Interviewer: The target is a STAS domain-containing protein, or possibly one domain of it: MPVLKIGRVLLVSIQTDLDDRAVLDLQEDLSERVVTSGAAGVVIDISALEIVDSFVGRMLATIAAVSRLLGAETVVVGMRPPVAMTLVELGLSLPGVRTALNLERGLVLVRRLSAETE

The starting nanobody, numbered sequentially along its chain, is: QVQLQESGGGLVQPGGSLRLSCTASESLSDIYAMGWYRQISGKERELVARIYMDDGSTDYSDSVKGRFTITRDNTKNTVYLQMNSLKRGDTAVYYCNALPFEGDLIENIWGQGTQVTVSS

Computed backbone of the complex, before any changes:
């Protein structure tokens, strides 16, 4: 799954058919890219997810936790309202994860958060 | 932080009607979903009705379907629960609920609750 760089921000889109191996590969690739690029932010677009479970929730939390330790802010964009309600109902904690309606707003938010920490 | 202001509870006879209101401190466009839960004495809080802000679709519990209607007014940042044909079993504390999309994802926001009592 490609990780794109836009300025100091890494962008990744999550596919609807993401299997366990692809998720682990993404976590590894994204963490490496945060370190090597010195990224200040990560935007994760999940607009393609129709179903969410604890595995997806843990993936998002892990990415956010690792990125935070490396000095990068994480914003999730494109979350559908039923997906958001499912995460709440599962009791999944996503500390350090902010949300925005869409990619455009997510990029604005992550740049603002990154500027505040520099 | 989104804050919720509820109103509209009270005492009503069986077969009567009430309308609950819940006003959000922020635009409804910044909210994934709003709705009502209720807590019947001695029981856990349960969903009554929910409206999703992206397309206006709604969920109702089976016990209220056909009798209760949830609607929204985006210009007033307000969601309404019209409760018709009330039964004694509808007696409960009703809580407005919102899930805003700005901030931490997992944080539901709750109103203070309003008592609805159906008694003759």
């Amino acid at each position: 799954m490609p990780v794109l760089k836009i300025g100091r921000v890494l962008l990744v889109s999550i596919q609807t058919d993401l299997d366990d191996r692809a998720v682990l590969d993404l976590q590894e690739d994204l963490s490496e890219r945060v370190v090597t690029s010195g990224a200040a932010g990560v935007v994760i677009d999940i607009s393609a997810l129709e179903i969410v479970d604890s595995f997806v929730g843990r993936m998002l939390a892990t990415i956010a936790a690792v990125s935070r330790l490396l000095g990068a802010e994480t914003v999730v964009v494109g979350m559908r309202p039923p997906v958001a309600m499912t995460l709440v109902e599962l009791g999944l904690s996503l500390p350090g994860v902010r949300t925005a309606l869409n990619l455009e707003r997510g990029l604005v938010l992550v740049r603002r958060l990154s500027a505040e920490t520099e | 932080q989104v804050q919720l202001q509820e109103s509209g509870g009270g005492l009503v006879q069986p077969g009567g009607s009430l309308r609950l209101s819940c006003t959000a401190s922020e635009s409804l466009s910044d909210i994934y979903a709003m709705g009502w839960y209720r807590q019947i004495s001695g029981k856990e809080r349960e969903l009554v009705a929910r409206i999703y802000m992206d397309d206006g679709s709604t969920d109702y519990s089976d016990s209220v379907k056909g009798r209760f209607t949830i609607t929204r007014d985006n210009t007033k940042n307000t969601v309404y629960l019209q409760m018709n044909s009330l039964k004694r079993g509808d007696t409960a504390v009703y809580y407005c609920n919102a899930l805003p999309f700005e901030g931490d994802l997992i944080e539901n926001i709750w109103g203070q609750g309003t008592q609805v009592t159906v008694s003759s």

Designer: All the structures and outcomes here come from computational prediction, and none has been tested experimentally.

Interviewer: What does the replacement N108L do in the binder's CDR3?

Designer: It is predicted to stabilize the complex. N108 rests against target V88, while leucine reaches both V88 and M85. A nonpolar side chain probably suits this greasy helix face better than an amide does. Binder I106 also gains target M79, although binder A33 and L105 give up some packing. This variant becomes the reference.

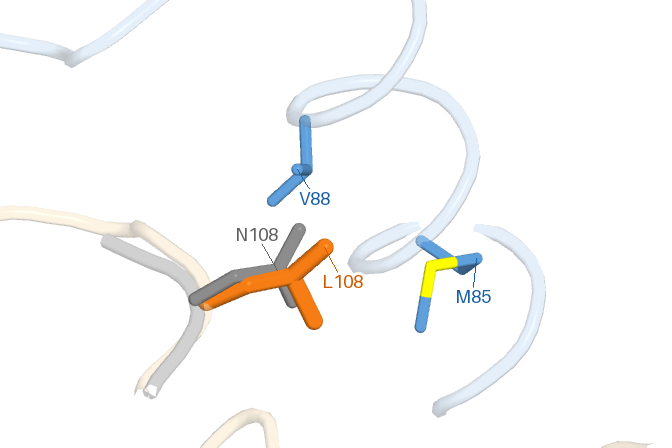
N108L beside target M85 and V88, with the old side chain gray, the new one orange and target residues blue. Here and below, any dashes link polar atoms that lie close in one sampled model; the description keeps to bonds found in a majority of the models.

Interviewer: How about F101Q with L105I, both in CDR3?

Designer: Predicted affinity is essentially unchanged, so the reference stays. Binder F101 lies against target A100 and L101, whereas glutamine makes a backbone hydrogen bond to target T99. Binder L105 contacts target S93 and P95, but isoleucine only grazes that stretch. Either the lost packing matters little or the changes offset each other.

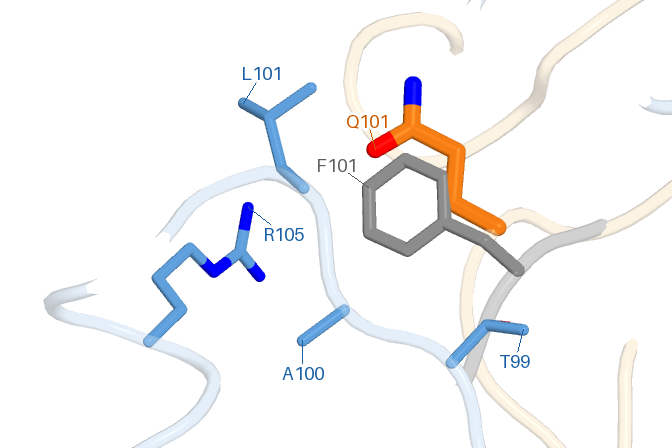
F101Q with target T99, A100, L101 and R105.

Interviewer: And Y52F in CDR2?

Designer: It is expected neither to help nor to hurt, and is not kept. Phenylalanine preserves tyrosine's contacts with target P81 and P82 and adds M85. The hydroxyl appears dispensable as long as a ring covers those prolines.

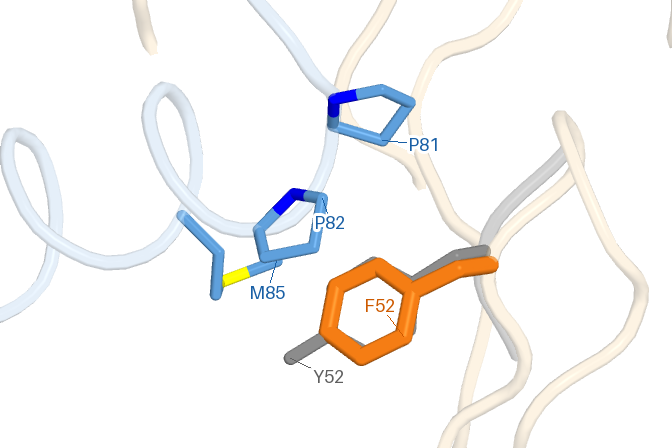
Y52F with target P81, P82 and M85.

Interviewer: What happens with D104G in CDR3?

Designer: The model finds binding about as likely as before. The aspartate forms a salt bridge with target R98, and glycine merely brushes V97 through T99. That charge pair seems to contribute little overall, but the reference keeps it.

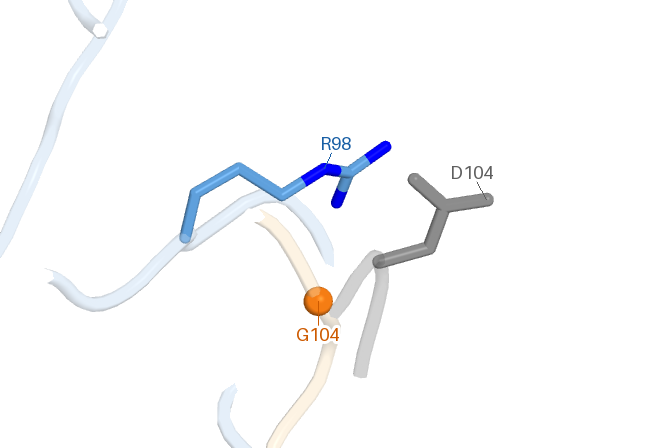
D104G with target R98.

Interviewer: Suppose Y32L in CDR1 is combined with Y52I.

Designer: That variant is far less likely to bind, by the model. In the reference, binder Y32 sits against target M79, P81 and A84 and hydrogen-bonds to T99, while binder Y52 covers P81 and P82. With both rings gone, the nanobody cannot be placed reliably, so there are no new contacts to interpret. This pair alone cannot show which replacement costs more.

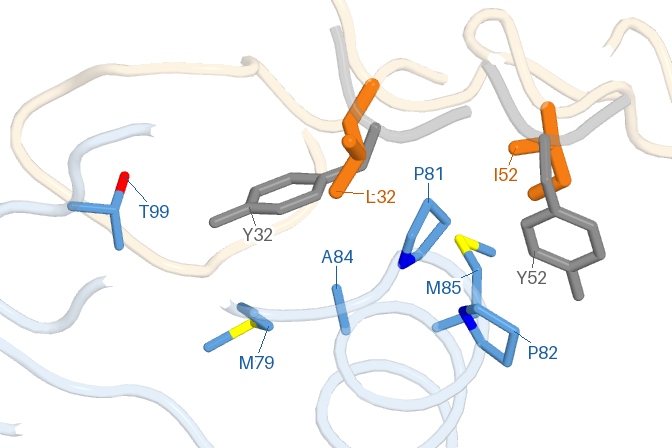
Y32L and Y52I with target M79, P81, P82, A84, M85 and T99.

Interviewer: What about Y52L alone?

Designer: Predicted affinity decreases. Leucine still touches target P81 and P82, but a flat ring may fit against prolines better than a branched chain does. CDR3 contacts shift too: binder L105 gains target M79, L94 and T99, while binder D104 loses its salt bridge and I106 loses target M79. Tyrosine stays.

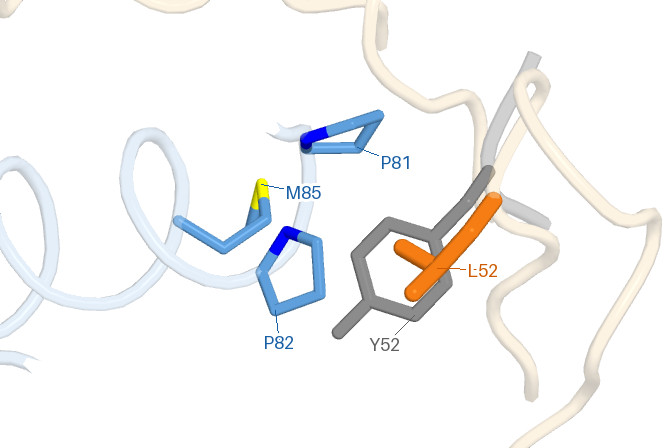
Y52L with target P81, P82 and M85.

Interviewer: How does Y32Q fare?

Designer: It is expected to hurt. Glutamine holds on to target P81 but loses the tyrosine's contacts with M79 and A84 and its hydrogen bond to T99. A thin, polar side chain probably cannot cover this nonpolar patch as the ring does.

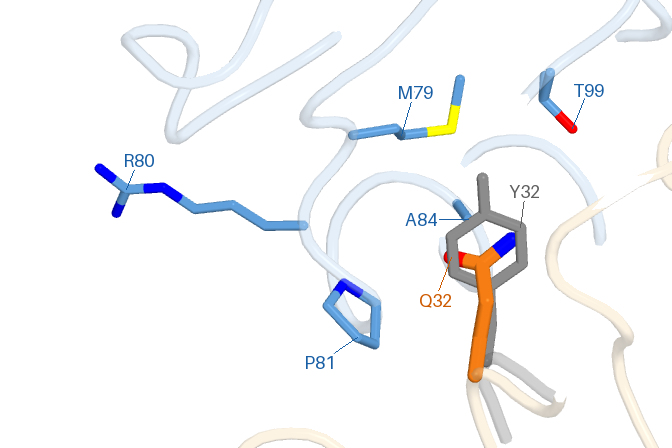
Y32Q with target M79, R80, P81, A84 and T99.

Interviewer: In CDR2, what comes of D54E?

Designer: The replacement is predicted to destabilize the complex. Both acids lie against target P81, so the contacts do not explain the difference. With the charge preserved, the extra length may be what fits poorly.

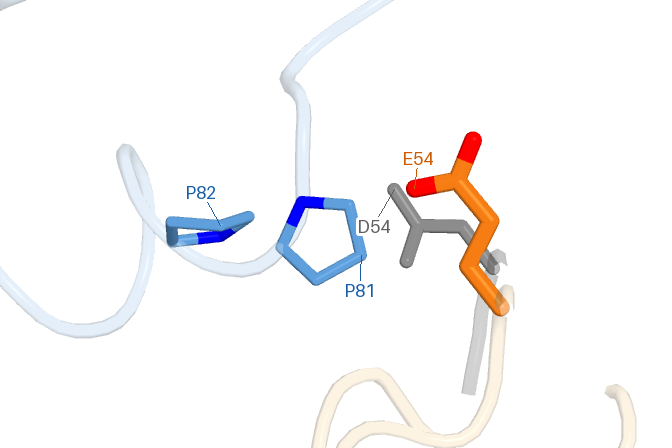
D54E with target P81 and P82.

Interviewer: And D54V at the same position?

Designer: Predicted affinity decreases sharply. Aspartate sits beside target P81, but the valine variant has no dependable bound position. A nonpolar group might seem a natural neighbor for proline, yet the aspartate may be doing something else, such as supporting the shape of CDR2.

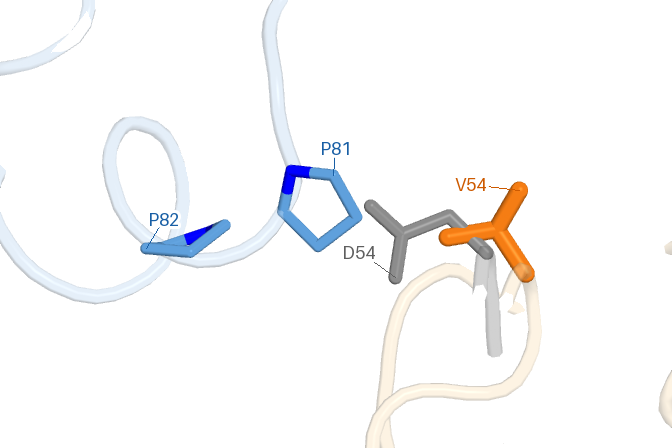
D54V with target P81 and P82.

Interviewer: What if the side chain is removed with D54G?

Designer: The model makes binding much less likely. The aspartate's contact with target P81 gives way to an uncertain placement of the whole nanobody. Glycine adds no bulk, so crowding alone is unlikely to explain this position's sensitivity. The aspartate itself seems to supply something.

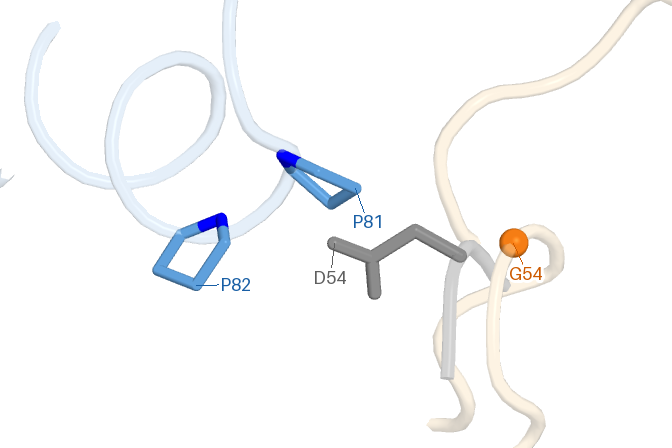
D54G with target P81 and P82.

Interviewer: Take D30S in CDR1 together with F101L.

Designer: Predicted affinity holds about level, and neither is adopted. Binder D30 pairs with target R105 in a salt bridge, while serine finds no lasting partner. Leucine at binder position 101 keeps contact with the target's L101, loses A100 and makes a backbone hydrogen bond to target T99. The salt bridge and the ring both look replaceable, at least in this combination.

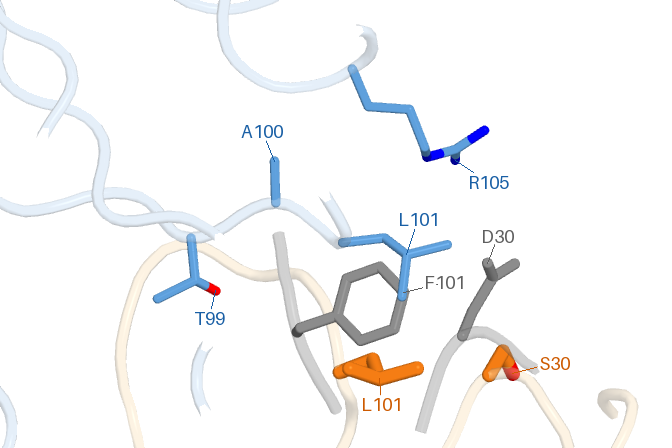
F101L and D30S with target T99, A100, L101 and R105.

Interviewer: What does F101T do by itself?

Designer: It is expected to help, and this variant becomes the reference. Threonine gives up the ring's contact with target A100, keeps target L101 and makes a backbone hydrogen bond to target T99. Binder G103 also gains a backbone-to-backbone bond with T99, and binder I106 reaches target L87. Glutamine and leucine make the position 101 bond too, without a gain in their paired variants, so it is probably not the whole reason. The compact threonine may let CDR3 settle better along the target's strand.

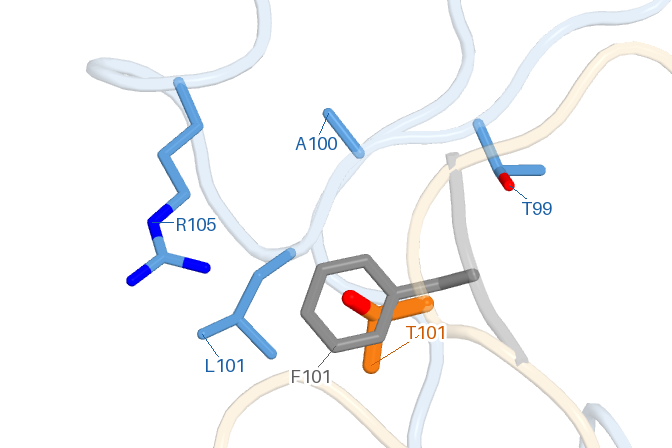
F101T with target T99, A100, L101 and R105.

Interviewer: On that background, how do D30N and D104G do?

Designer: The pair leaves predicted stability much as it is, so the reference stands. At binder position 30, the salt bridge to target R105 becomes a hydrogen bond, and at 104 the bridge to target R98 disappears. Other contacts may compensate: binder E102 trades target L109 for A100 and a salt bridge with R105, and binder G103 makes a backbone hydrogen bond to R98. Binder I106 loses target L87.

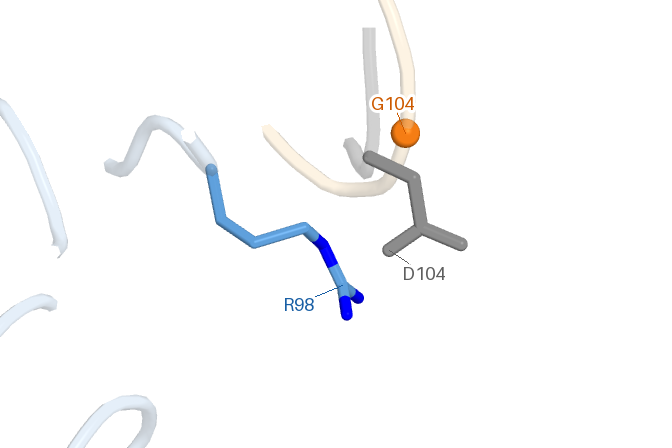
D104G with target R98.

Interviewer: What about Y32L without a second replacement?

Designer: Binding becomes less likely, by the model. Tyrosine spans target M79, P81 and A84, but leucine reaches only P81, just as glutamine does. Since a polar and a nonpolar replacement both fall short, the ring's breadth is probably what counts.

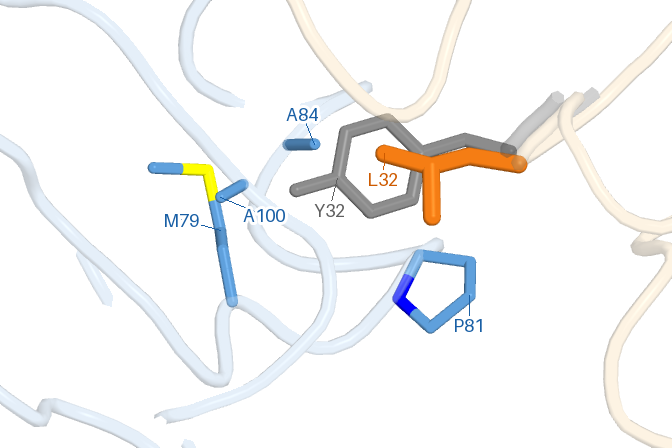
Y32L with target M79, P81, A84 and A100.

Interviewer: How does D54M compare with the reference?

Designer: It is predicted to destabilize the complex severely. Methionine touches target P81 as aspartate does, so the contacts offer no explanation. Across the replacements here, glutamate costs least and every uncharged residue costs much more, which suggests that both the negative charge and the short length matter.

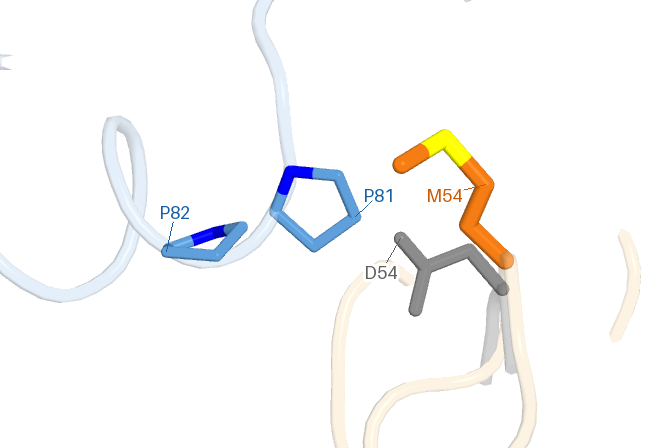
D54M with target P81 and P82.

Interviewer: And L105K in CDR3?

Designer: Predicted affinity increases, making this variant the reference. Leucine rests on target P95, whereas lysine lies against S93. No new salt bridge appears, and the contacts alone do not account for the gain. Lysine may suit a partly exposed spot, where its chain can touch the target's loop while its charge stays in water.

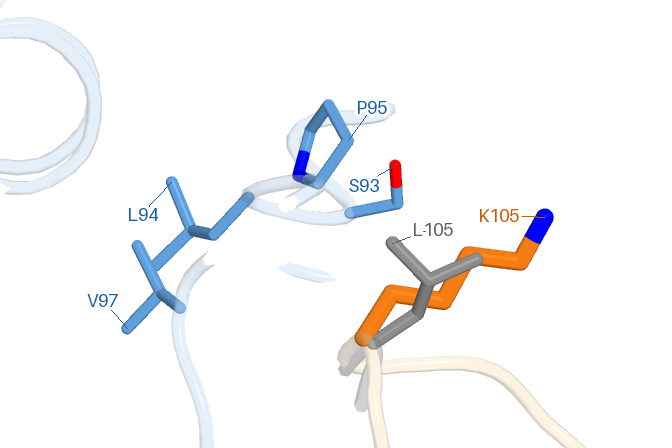
L105K with target S93, L94, P95 and V97.

Interviewer: What happens when Y52F is paired with L99F in CDR3?

Designer: The combination is expected to hurt badly. Binder F52 touches target P81 and M85 but loses P82. Binder F99 keeps leucine's contacts with target A84, M85 and V88 and adds M79. Binder I106 trades target T99 for V88, and binder L108 gains M85. Y52F alone is neutral on an earlier reference, so suspicion falls on L99F, though it is not tested separately. Its ring may crowd the helix face despite the added contacts.

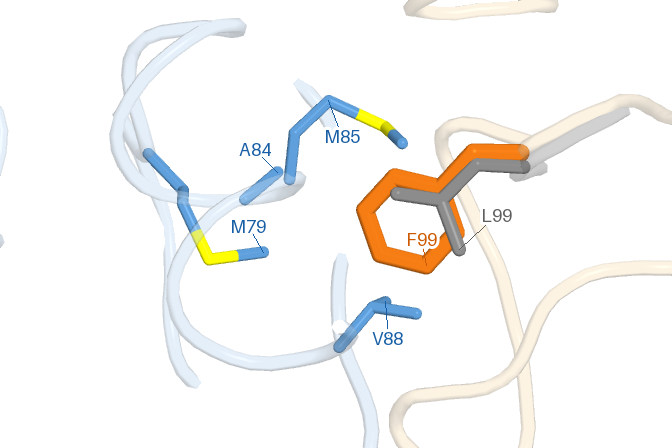
L99F with target M79, A84, M85 and V88.

Interviewer: How about Y52T with T101E?

Designer: Predicted affinity decreases steeply. The reference has binder Y52 on target P81 and P82, and binder T101 making a backbone hydrogen bond to target T99. The variant yields no trustworthy arrangement to compare with these. Losing the ring fits the other results at position 52, but the glutamate's share is unknown.

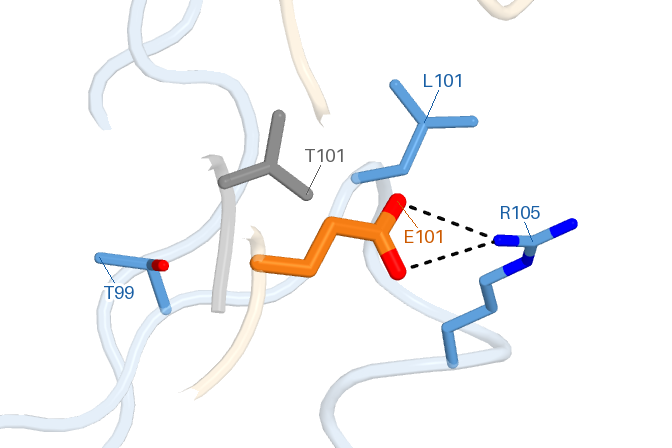
T101E with target T99, L101 and R105.

Interviewer: What do G103A and I106F do together in CDR3?

Designer: They are predicted to stabilize the complex, and both are kept. Binder G103 only skims the target, while alanine makes a backbone hydrogen bond to target R98. Binder I106 contacts target M79, S93, L94 and T99. Phenylalanine loses T99 and a backbone bond with S93, but keeps the other packing and extends to A84, L87 and V88.

Elsewhere, binder A33 and Y52 gain target M85, framework residue Y37 hydrogen-bonds to target E89, and binder K105 leaves S93. The ring plausibly fills the nonpolar space between helix and loop, and alanine may stiffen CDR3, but neither can be credited alone.

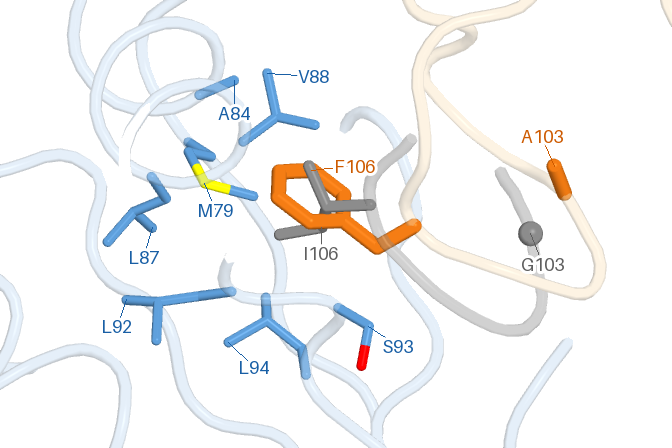
I106F and G103A with target M79, A84, L87, V88, L92, S93 and L94.

Interviewer: Which design comes out best overall?

Designer: That last variant, carrying F101T, G103A, L105K, I106F and N108L. The model places it confidently and finds it far more likely to bind than the starting nanobody.

Its sequence is: QVQLQESGGGLVQPGGSLRLSCTASESLSDIYAMGWYRQISGKERELVARIYMDDGSTDYSDSVKGRFTITRDNTKNTVYLQMNSLKRGDTAVYYCNALPTEADKFELIWGQGTQVTVSS

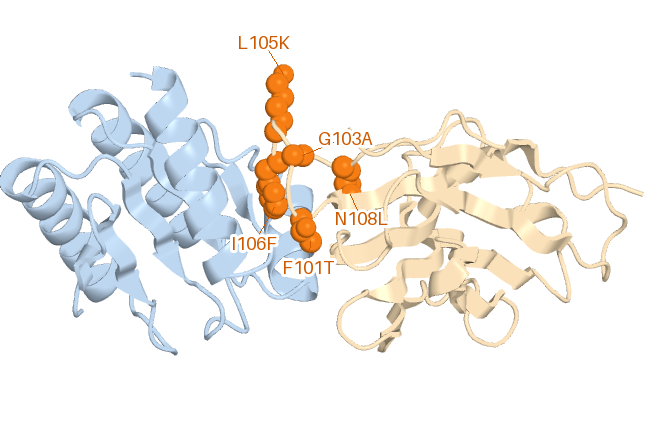
The final complex, with the target pale blue, the binder pale orange and side chains that differ from the start as orange spheres.

Interviewer: So what does this target want from a binder?

Designer: The predictions favor nonpolar coverage of the target's surface from M79 to V88. That means aromatic rings at binder positions 32 and 52 around target P81, leucines at 99 and 108 against target M85 and V88, and phenylalanine at 106, accompanied by alanine at 103, reaching toward target L94. They also favor a short acid at binder 54, threonine at 101 beside the target's strand, and lysine at 105.

Binder R50 and Y37 engage target E89 in the model, though neither is varied. The salt bridges from binder D30 and D104 look optional. The predictions argue against giving up the rings at 32 and 52, against every tested replacement of D54 and, less certainly, against a bulky ring at 99.